# Mutating a minibinder against a rhodanese-like protein

Our starting design was a helical minibinder of 84 residues, sitting with its fourth helix against a rhodanese-like domain-containing protein from Thermodesulfobacteriota. Nothing was measured at the bench: every structure and every effect on binding was a model's prediction.

Target sequence: MAINTGDDEAIDIAIFKKIISQNPDSIQLIDVRDKDEYAAGHFKTAVNIPTDELEKQIKTLSDAKPIVFVCNTGAKSGEAYYMLQDLRPDLKKVQYLDAECTYSADSTYKIQKPK

Starting binder: QSEEELLRIFEENVEEMEAELRQEFGDDFEIEVEEEEEGELSEELANATLDFFESIANQLGLSFWDMSMMYNFYKKYLRRRRAQ

The predicted pose of the binder on its target:
Amino acid sequence: MAINTGDDEAIDIAIFKKIISQNPDSIQLIDVRDKDEYAAGHFKTAVNIPTDELEKQIKTLSDAKPIVFVCNTGAKSGEAYYMLQDLRPDLKKVQYLDAECTYSADSTYKIQKPK
Amino acid sequence: QSEEELLRIFEENVEEMEAELRQEFGDDFEIEVEEEEEGELSEELANATLDFFESIANQLGLSFWDMSMMYNFYKKYLRRRRAQ
Repeated sequence: MAINTGDDEAIDIAIFKKIISQNPDSIQLIDVRDKDEYAAGHFKTAVNIPTDELEKQIKTLSDAKPIVFVCNTGAKSGEAYYMLQDLRPDLKKVQYLDAECTYSADSTYKIQKPK
Repeated sequence: QSEEELLRIFEENVEEMEAELRQEFGDDFEIEVEEEEEGELSEELANATLDFFESIANQLGLSFWDMSMMYNFYKKYLRRRRAQ
């Protein structure tokens, strides 16, 4: 059986949950939400780069680890993914979380599949 | 690790993985991989599948990204199998 290995732009939710719970430092987790949203609660290892600041910072993003973009939904994180693909095509290991996320101040979270 | 090398590793191990999952999950395995919609695995089966590929990745000195790629190969493998 031939397997088409094409691009997987959206990270699998089960894979993402495993990363966050067991190996959070294996990726560069970038939260593209507004500063106030991030301050109110975020994934423990996430770095905040709001979408309006991302283009300026994109040249400095490291290729040392895979990058995963997160937001409240896949809309803005997906936009961040496509911006990075356009401006940094050298970064090969990049995905975004296409899910509805709820963040709590204690770094707990709820991740739900998009409709 | 090249995508082609990871695909070969996946192909060499998928039958053993399915045998182990079949032993662990019994009839639920067959229902999920053959008869459930969309190639979506239950959380329990997805985690067991990821644990298998994580074990392979650890044995071979592969990265977490490589493990995630092998899991994605399995999801695509299941979609193609069901489409036939």

From helix 4, binder F64, S68 and Y71 gathered around target I15, while W65 lay against target P66, K93 and Q95. Binder K75 and K76 paired with target D12 and D8, and Y77 and R80 met the target's N-terminal tail. From helix 3, D51 and E54 formed salt bridges with target K18. This design was our first lead.

## 1. N72→Y

The model said N72→Y weakened the interface. The asparagine had only grazed target D8, D12 and I15. Tyrosine packed more extensively and hydrogen-bonded to the backbone of target T5, but the binder shifted, and its D51 lost the salt bridge to target K18. Accommodating the ring may have cost more than it returned, and the starting design stayed.

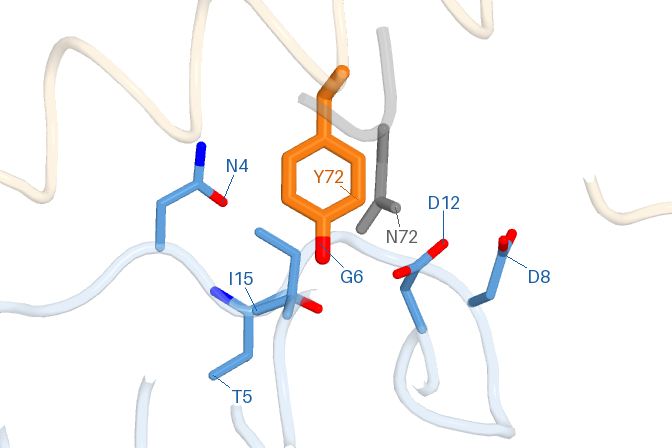
N72→Y, with the old side chain in gray, the new one in orange, and target residues including T5, D12 and I15 in blue. Only one of the repeated predictions is pictured each time, with dashes for its possible hydrogen bonds; the description keeps to bonds found in a majority of the models.

## 2. S68→R + M69→R

In the prediction, S68→R + M69→R seemed to hurt binding badly. Binder S68 had rested on target I15, while M69 had no lasting partner. The mutant could not be placed with confidence, so there were no new contacts to explain the loss. The pair was dropped.

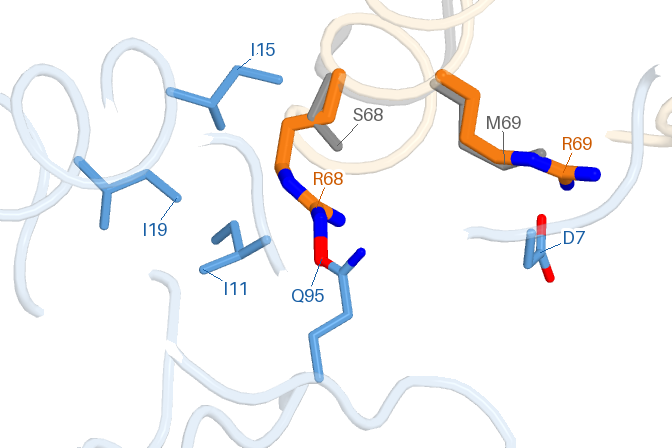
S68→R + M69→R with target D7, I11, I15, I19 and Q95.

## 3. E40→Q + R80→V

For E40→Q + R80→V, the computed verdict was an equivalent binder. Loop residue 40 gave up its salt bridge to target K113, and residue 80 its hydrogen bond to the backbone of target A2. Those links appeared dispensable, perhaps because water competes well for peripheral polar groups. The current lead stood.

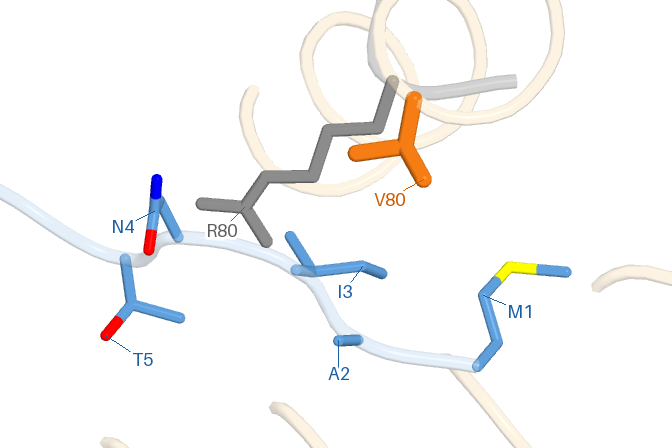
R80→V beside target residues M1 through T5.

## 4. F53→L + N72→S + K76→R

According to the model, F53→L + N72→S + K76→R weakened the interface. Binder K76 had touched target I3, bonded to the backbone of target N4 and paired with target D8. In the shifted pose, arginine kept none of this despite its matching charge, and neither L53 nor S72 held the target. Blame could not be apportioned, and all three were discarded.

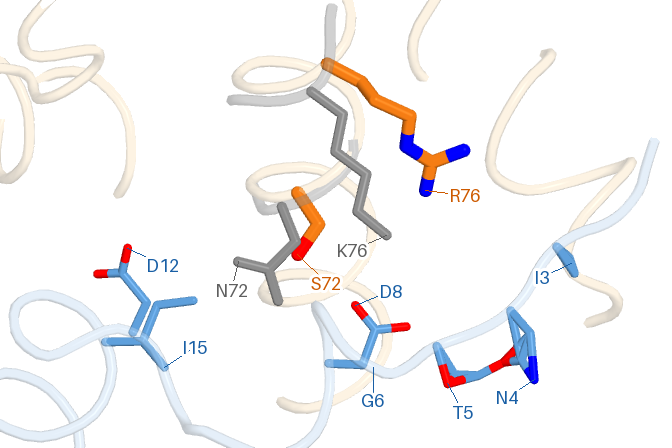
K76→R + N72→S with target I3, N4, D8, D12 and I15.

## 5. V33→T + L50→A + N72→Q

V33→T + L50→A + N72→Q seemed to help predicted binding, and this mutant became the current lead. Glutamine, one methylene longer than asparagine, packed against target D8 and hydrogen-bonded to target D12 and the A10 backbone. Binder A50 kept target A14 and K18 but let go of I15, and position 33 stayed off the interface. Longer polar reach at 72 was a plausible explanation, though that mutation was not tested alone.

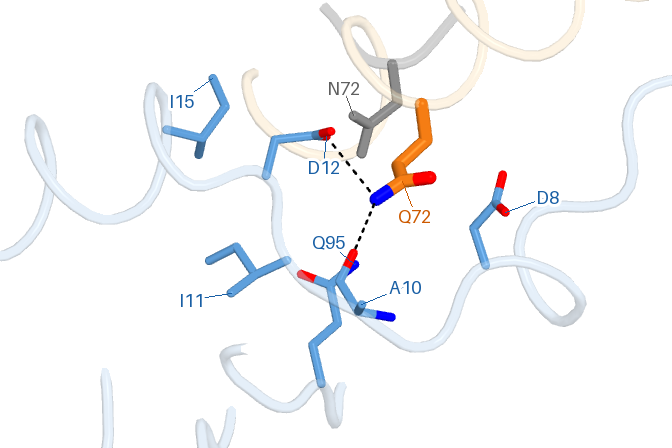
N72→Q among target D8, A10, I11, D12, I15 and Q95.

## 6. M69→R

The modelled verdict on M69→R was no real change. Where methionine had lacked a steady partner, arginine made a salt bridge with target D7 and a hydrogen bond to the target's G6 backbone. However, binder E3 came close to that same aspartate, and binder Q72 lost its bond to target A10. Gains and costs may have cancelled, and M69 stayed.

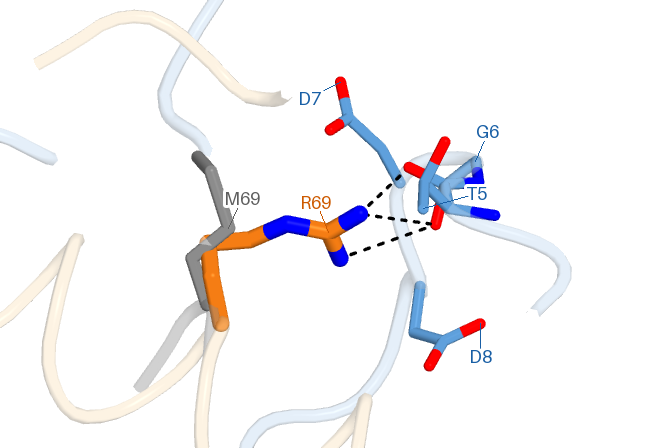
M69→R beside target T5, G6, D7 and D8.

## 7. E32→M + S68→R

The model said E32→M + S68→R strengthened the interface, and both were carried forward. In the current lead, binder S68 had hydrogen-bonded to target Q95. Arginine kept that bond, packed along target I11 and I15, and formed a salt bridge with target D7. Its hydrocarbon stem and charged tip appeared well matched to a greasy patch bordered by acid.

Position 32 had no steady contact before or after, making R68 the likelier contributor. The same arginine had fared badly alongside R69 in the starting design, so its surroundings probably mattered.

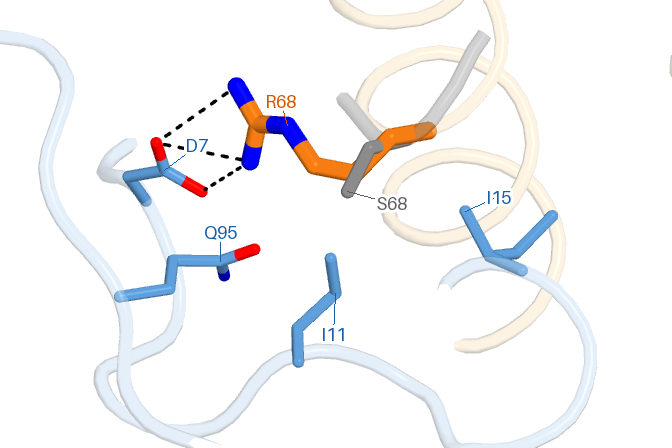
S68→R with target D7, I11, I15 and Q95.

## 8. E54→A + R68→L + Q72→S

E54→A + R68→L + Q72→S looked very damaging to computed binding. Alanine abandoned the salt bridge to target K18. Leucine touched target I15 and I19 but could not replace arginine's polar links, and serine bonded to target D8 where glutamine had reached D7 and Q95. The pose also moved. Several losses probably added up, and the current lead was kept.

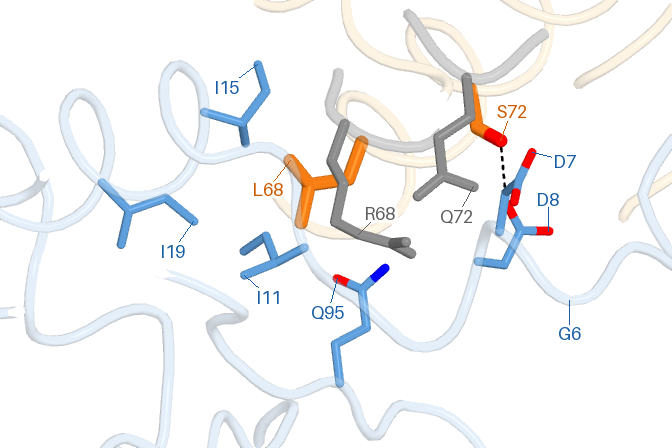
R68→L + Q72→S with target D7, D8, I15, I19 and Q95.

## 9. E11→Q + M69→F + R80→K

For E11→Q + M69→F + R80→K, the predicted verdict was an impaired binder, so none was retained. The old side chains had, respectively, brushed target M1, leaned on target D7 and bonded to target A2. Their replacements held nothing steadily. Because the R80 bond had been lost harmlessly in mutant 3, its loss alone was an unconvincing explanation.

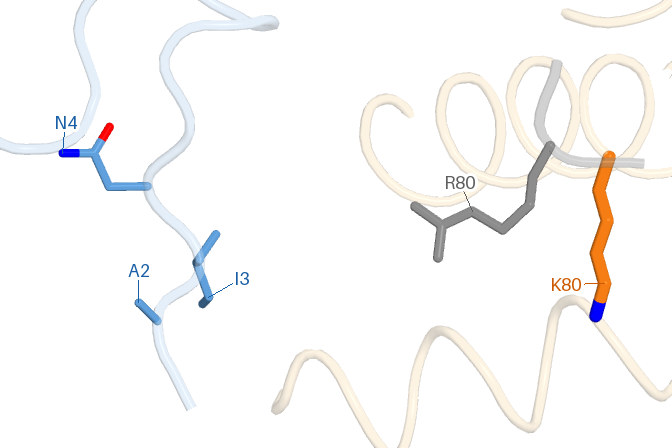
R80→K near target A2, I3 and N4.

## 10. R68→A + Q72→N

The model had R68→A + Q72→N weakening the interface severely. Alanine only skimmed target I15, asparagine made glancing contacts, and neither reached target D7 or Q95. Binder W65 also slipped off target I27. Reach seemed important on this face of helix 4, and the longer pair stayed.

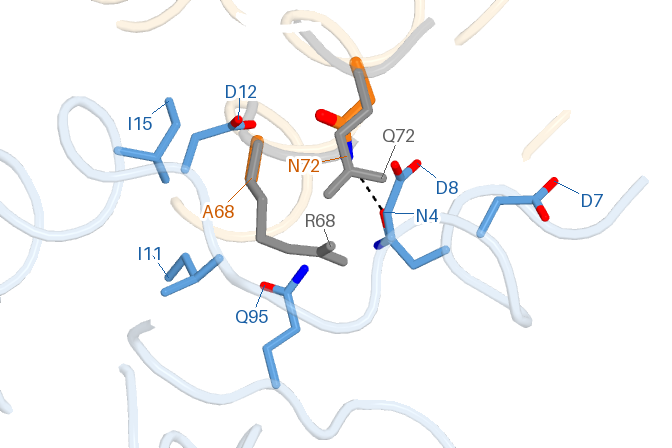
R68→A + Q72→N with target D7, D8, I11, I15 and Q95.

## 11. I31→E

I31→E seemed to help binding in the model and joined the current lead. Neither side chain at this helix 2 position made steady contact with the target. Elsewhere, binder E40 gained packing and a backbone hydrogen bond at target I13, while approaching the like-charged target D12. Binder L41 and E43 lost their links to target K113 and K17. The effect was presumably indirect, and these mixed changes did not clearly explain it.

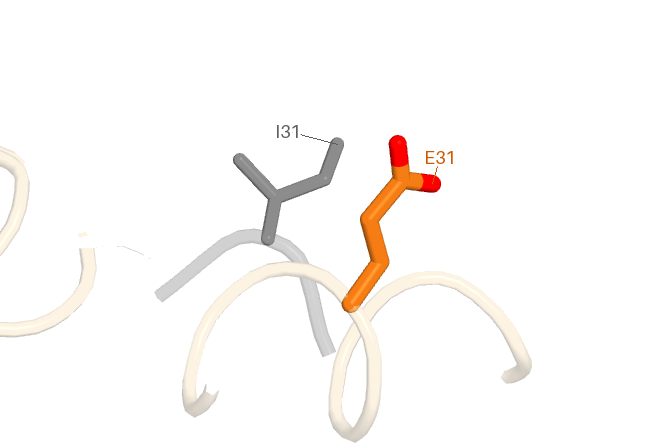
I31→E, with no target residue near enough to be drawn.

## 12. E3→V + E38→S + L41→R

E3→V + E38→S + L41→R came out as an equivalent binder by prediction and was not adopted. In helix 1, valine still touched target T5 but lost glutamate's hydrogen bonds to target T5 and G6. The two loop positions surrendered only faint contacts. Binder E40 left target I13 while binder E43 regained target K17, suggesting that this region had comparably good alternative arrangements.

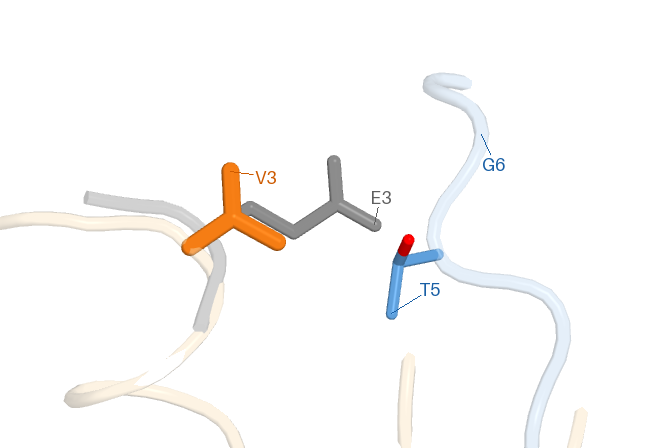
E3→V beside target T5 and G6.

## 13. E3→D + E37→Q + M67→F

The model said E3→D + E37→Q + M67→F greatly weakened the interface, and the current lead stood. Binder M67 had nestled against target I15 and K18, E3 had bonded to the target's tail, and E37 had hardly met target K113. No reliable pose emerged. A rigid ring might fit poorly where flexible methionine had sat, but that remained a guess.

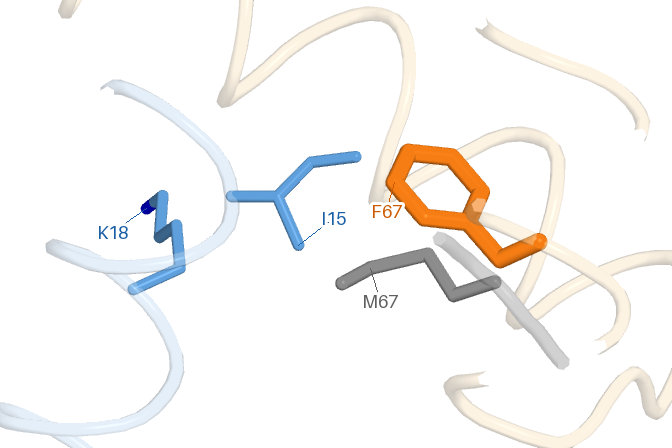
M67→F with target I15 and K18.

## 14. R68→A

On its own, R68→A seemed to hurt predicted binding badly. Alanine lost the salt bridge to target D7 and the packing on target I11 and Q95, keeping just a trace of contact with I15. Nearby, binder F64 lost target K18, and binder W65 lost target I27 and V68. This mutant isolated the value of R68, which probably steadied its neighbours too, and the arginine stayed.

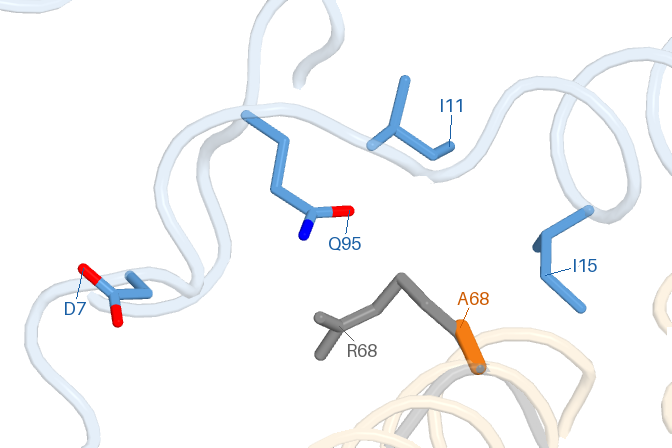
R68→A with target D7, I11, I15 and Q95.

## 15. A50→G + W65→R + K76→R

The computed verdict on A50→G + W65→R + K76→R was a severely impaired binder, and it was set aside. Binder W65 had lain against target I27, P66, V68, K93 and Q95, with A50 on target K18 and K76 on the target's tail. The mutant's placement was uncertain. Putting a charge into tryptophan's largely nonpolar site was one suspect, but glycine can destabilize a helix, and K76→R had appeared in an earlier setback.

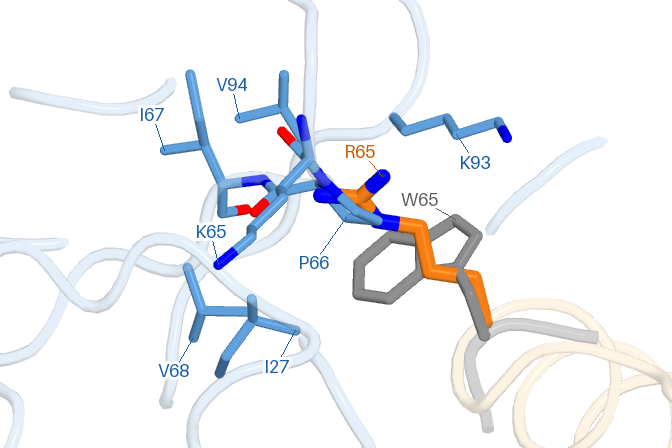
W65→R, laid onto the earlier design's pose, with target I27, P66, V68 and K93.

## 16. R68→L + Q72→S

In the model, R68→L + Q72→S weakened the interface sharply and was not kept. Leucine retained only target I15, and serine had no lasting partner, so their links to target D7 and Q95 vanished. Unlike mutant 8, this one kept binder E54, so the pair alone sufficed for a large predicted loss.

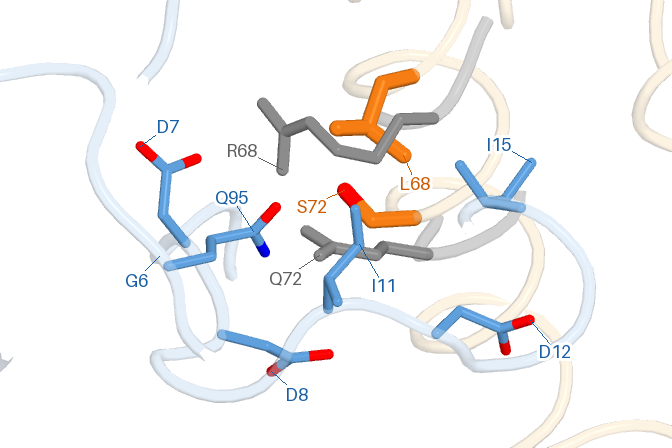
R68→L + Q72→S with target D7, D8, I11, I15 and Q95.

## What the predictions favored

The best design was mutant 11, predicted to bind far better than the start. It carried I31→E + E32→M + V33→T + L50→A + S68→R + N72→Q, and its interface was modelled with confidence.

Final binder: QSEEELLRIFEENVEEMEAELRQEFGDDFEEMTEEEEEGELSEELANATADFFESIANQLGLSFWDMRMMYQFYKKYLRRRRAQ

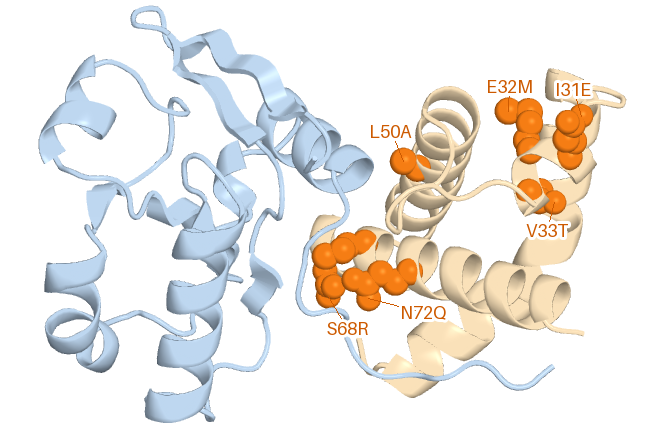
The final complex, with the target in pale blue, the binder in pale orange and side chains that differ from the start as orange spheres.

The predictions favored an interface carried by helix 4. The firmest evidence was for arginine at binder position 68, spanning target I11 and I15 to reach D7. Beside it, they favored glutamine at 72, long enough to hydrogen-bond to target D7 and Q95, although its contribution was never isolated.

Around that pair, the best design kept large nonpolar or aromatic side chains: F64, M67 and Y71 along the target's helix, and W65 against target I27, P66 and V68. Complementary charges flanked them, with binder D51 and E54 at target K18 and binder K75 at target D12. Binder positions 3, 40 and 80 tolerated some substitutions.

The changes to avoid were alanine at 68 and tyrosine at 72, each unfavorable alone, and leucine at 68 combined with serine at 72. More tentatively, since other mutations accompanied them, the predictions argued against arginine at 65 or 76 and phenylalanine at 67.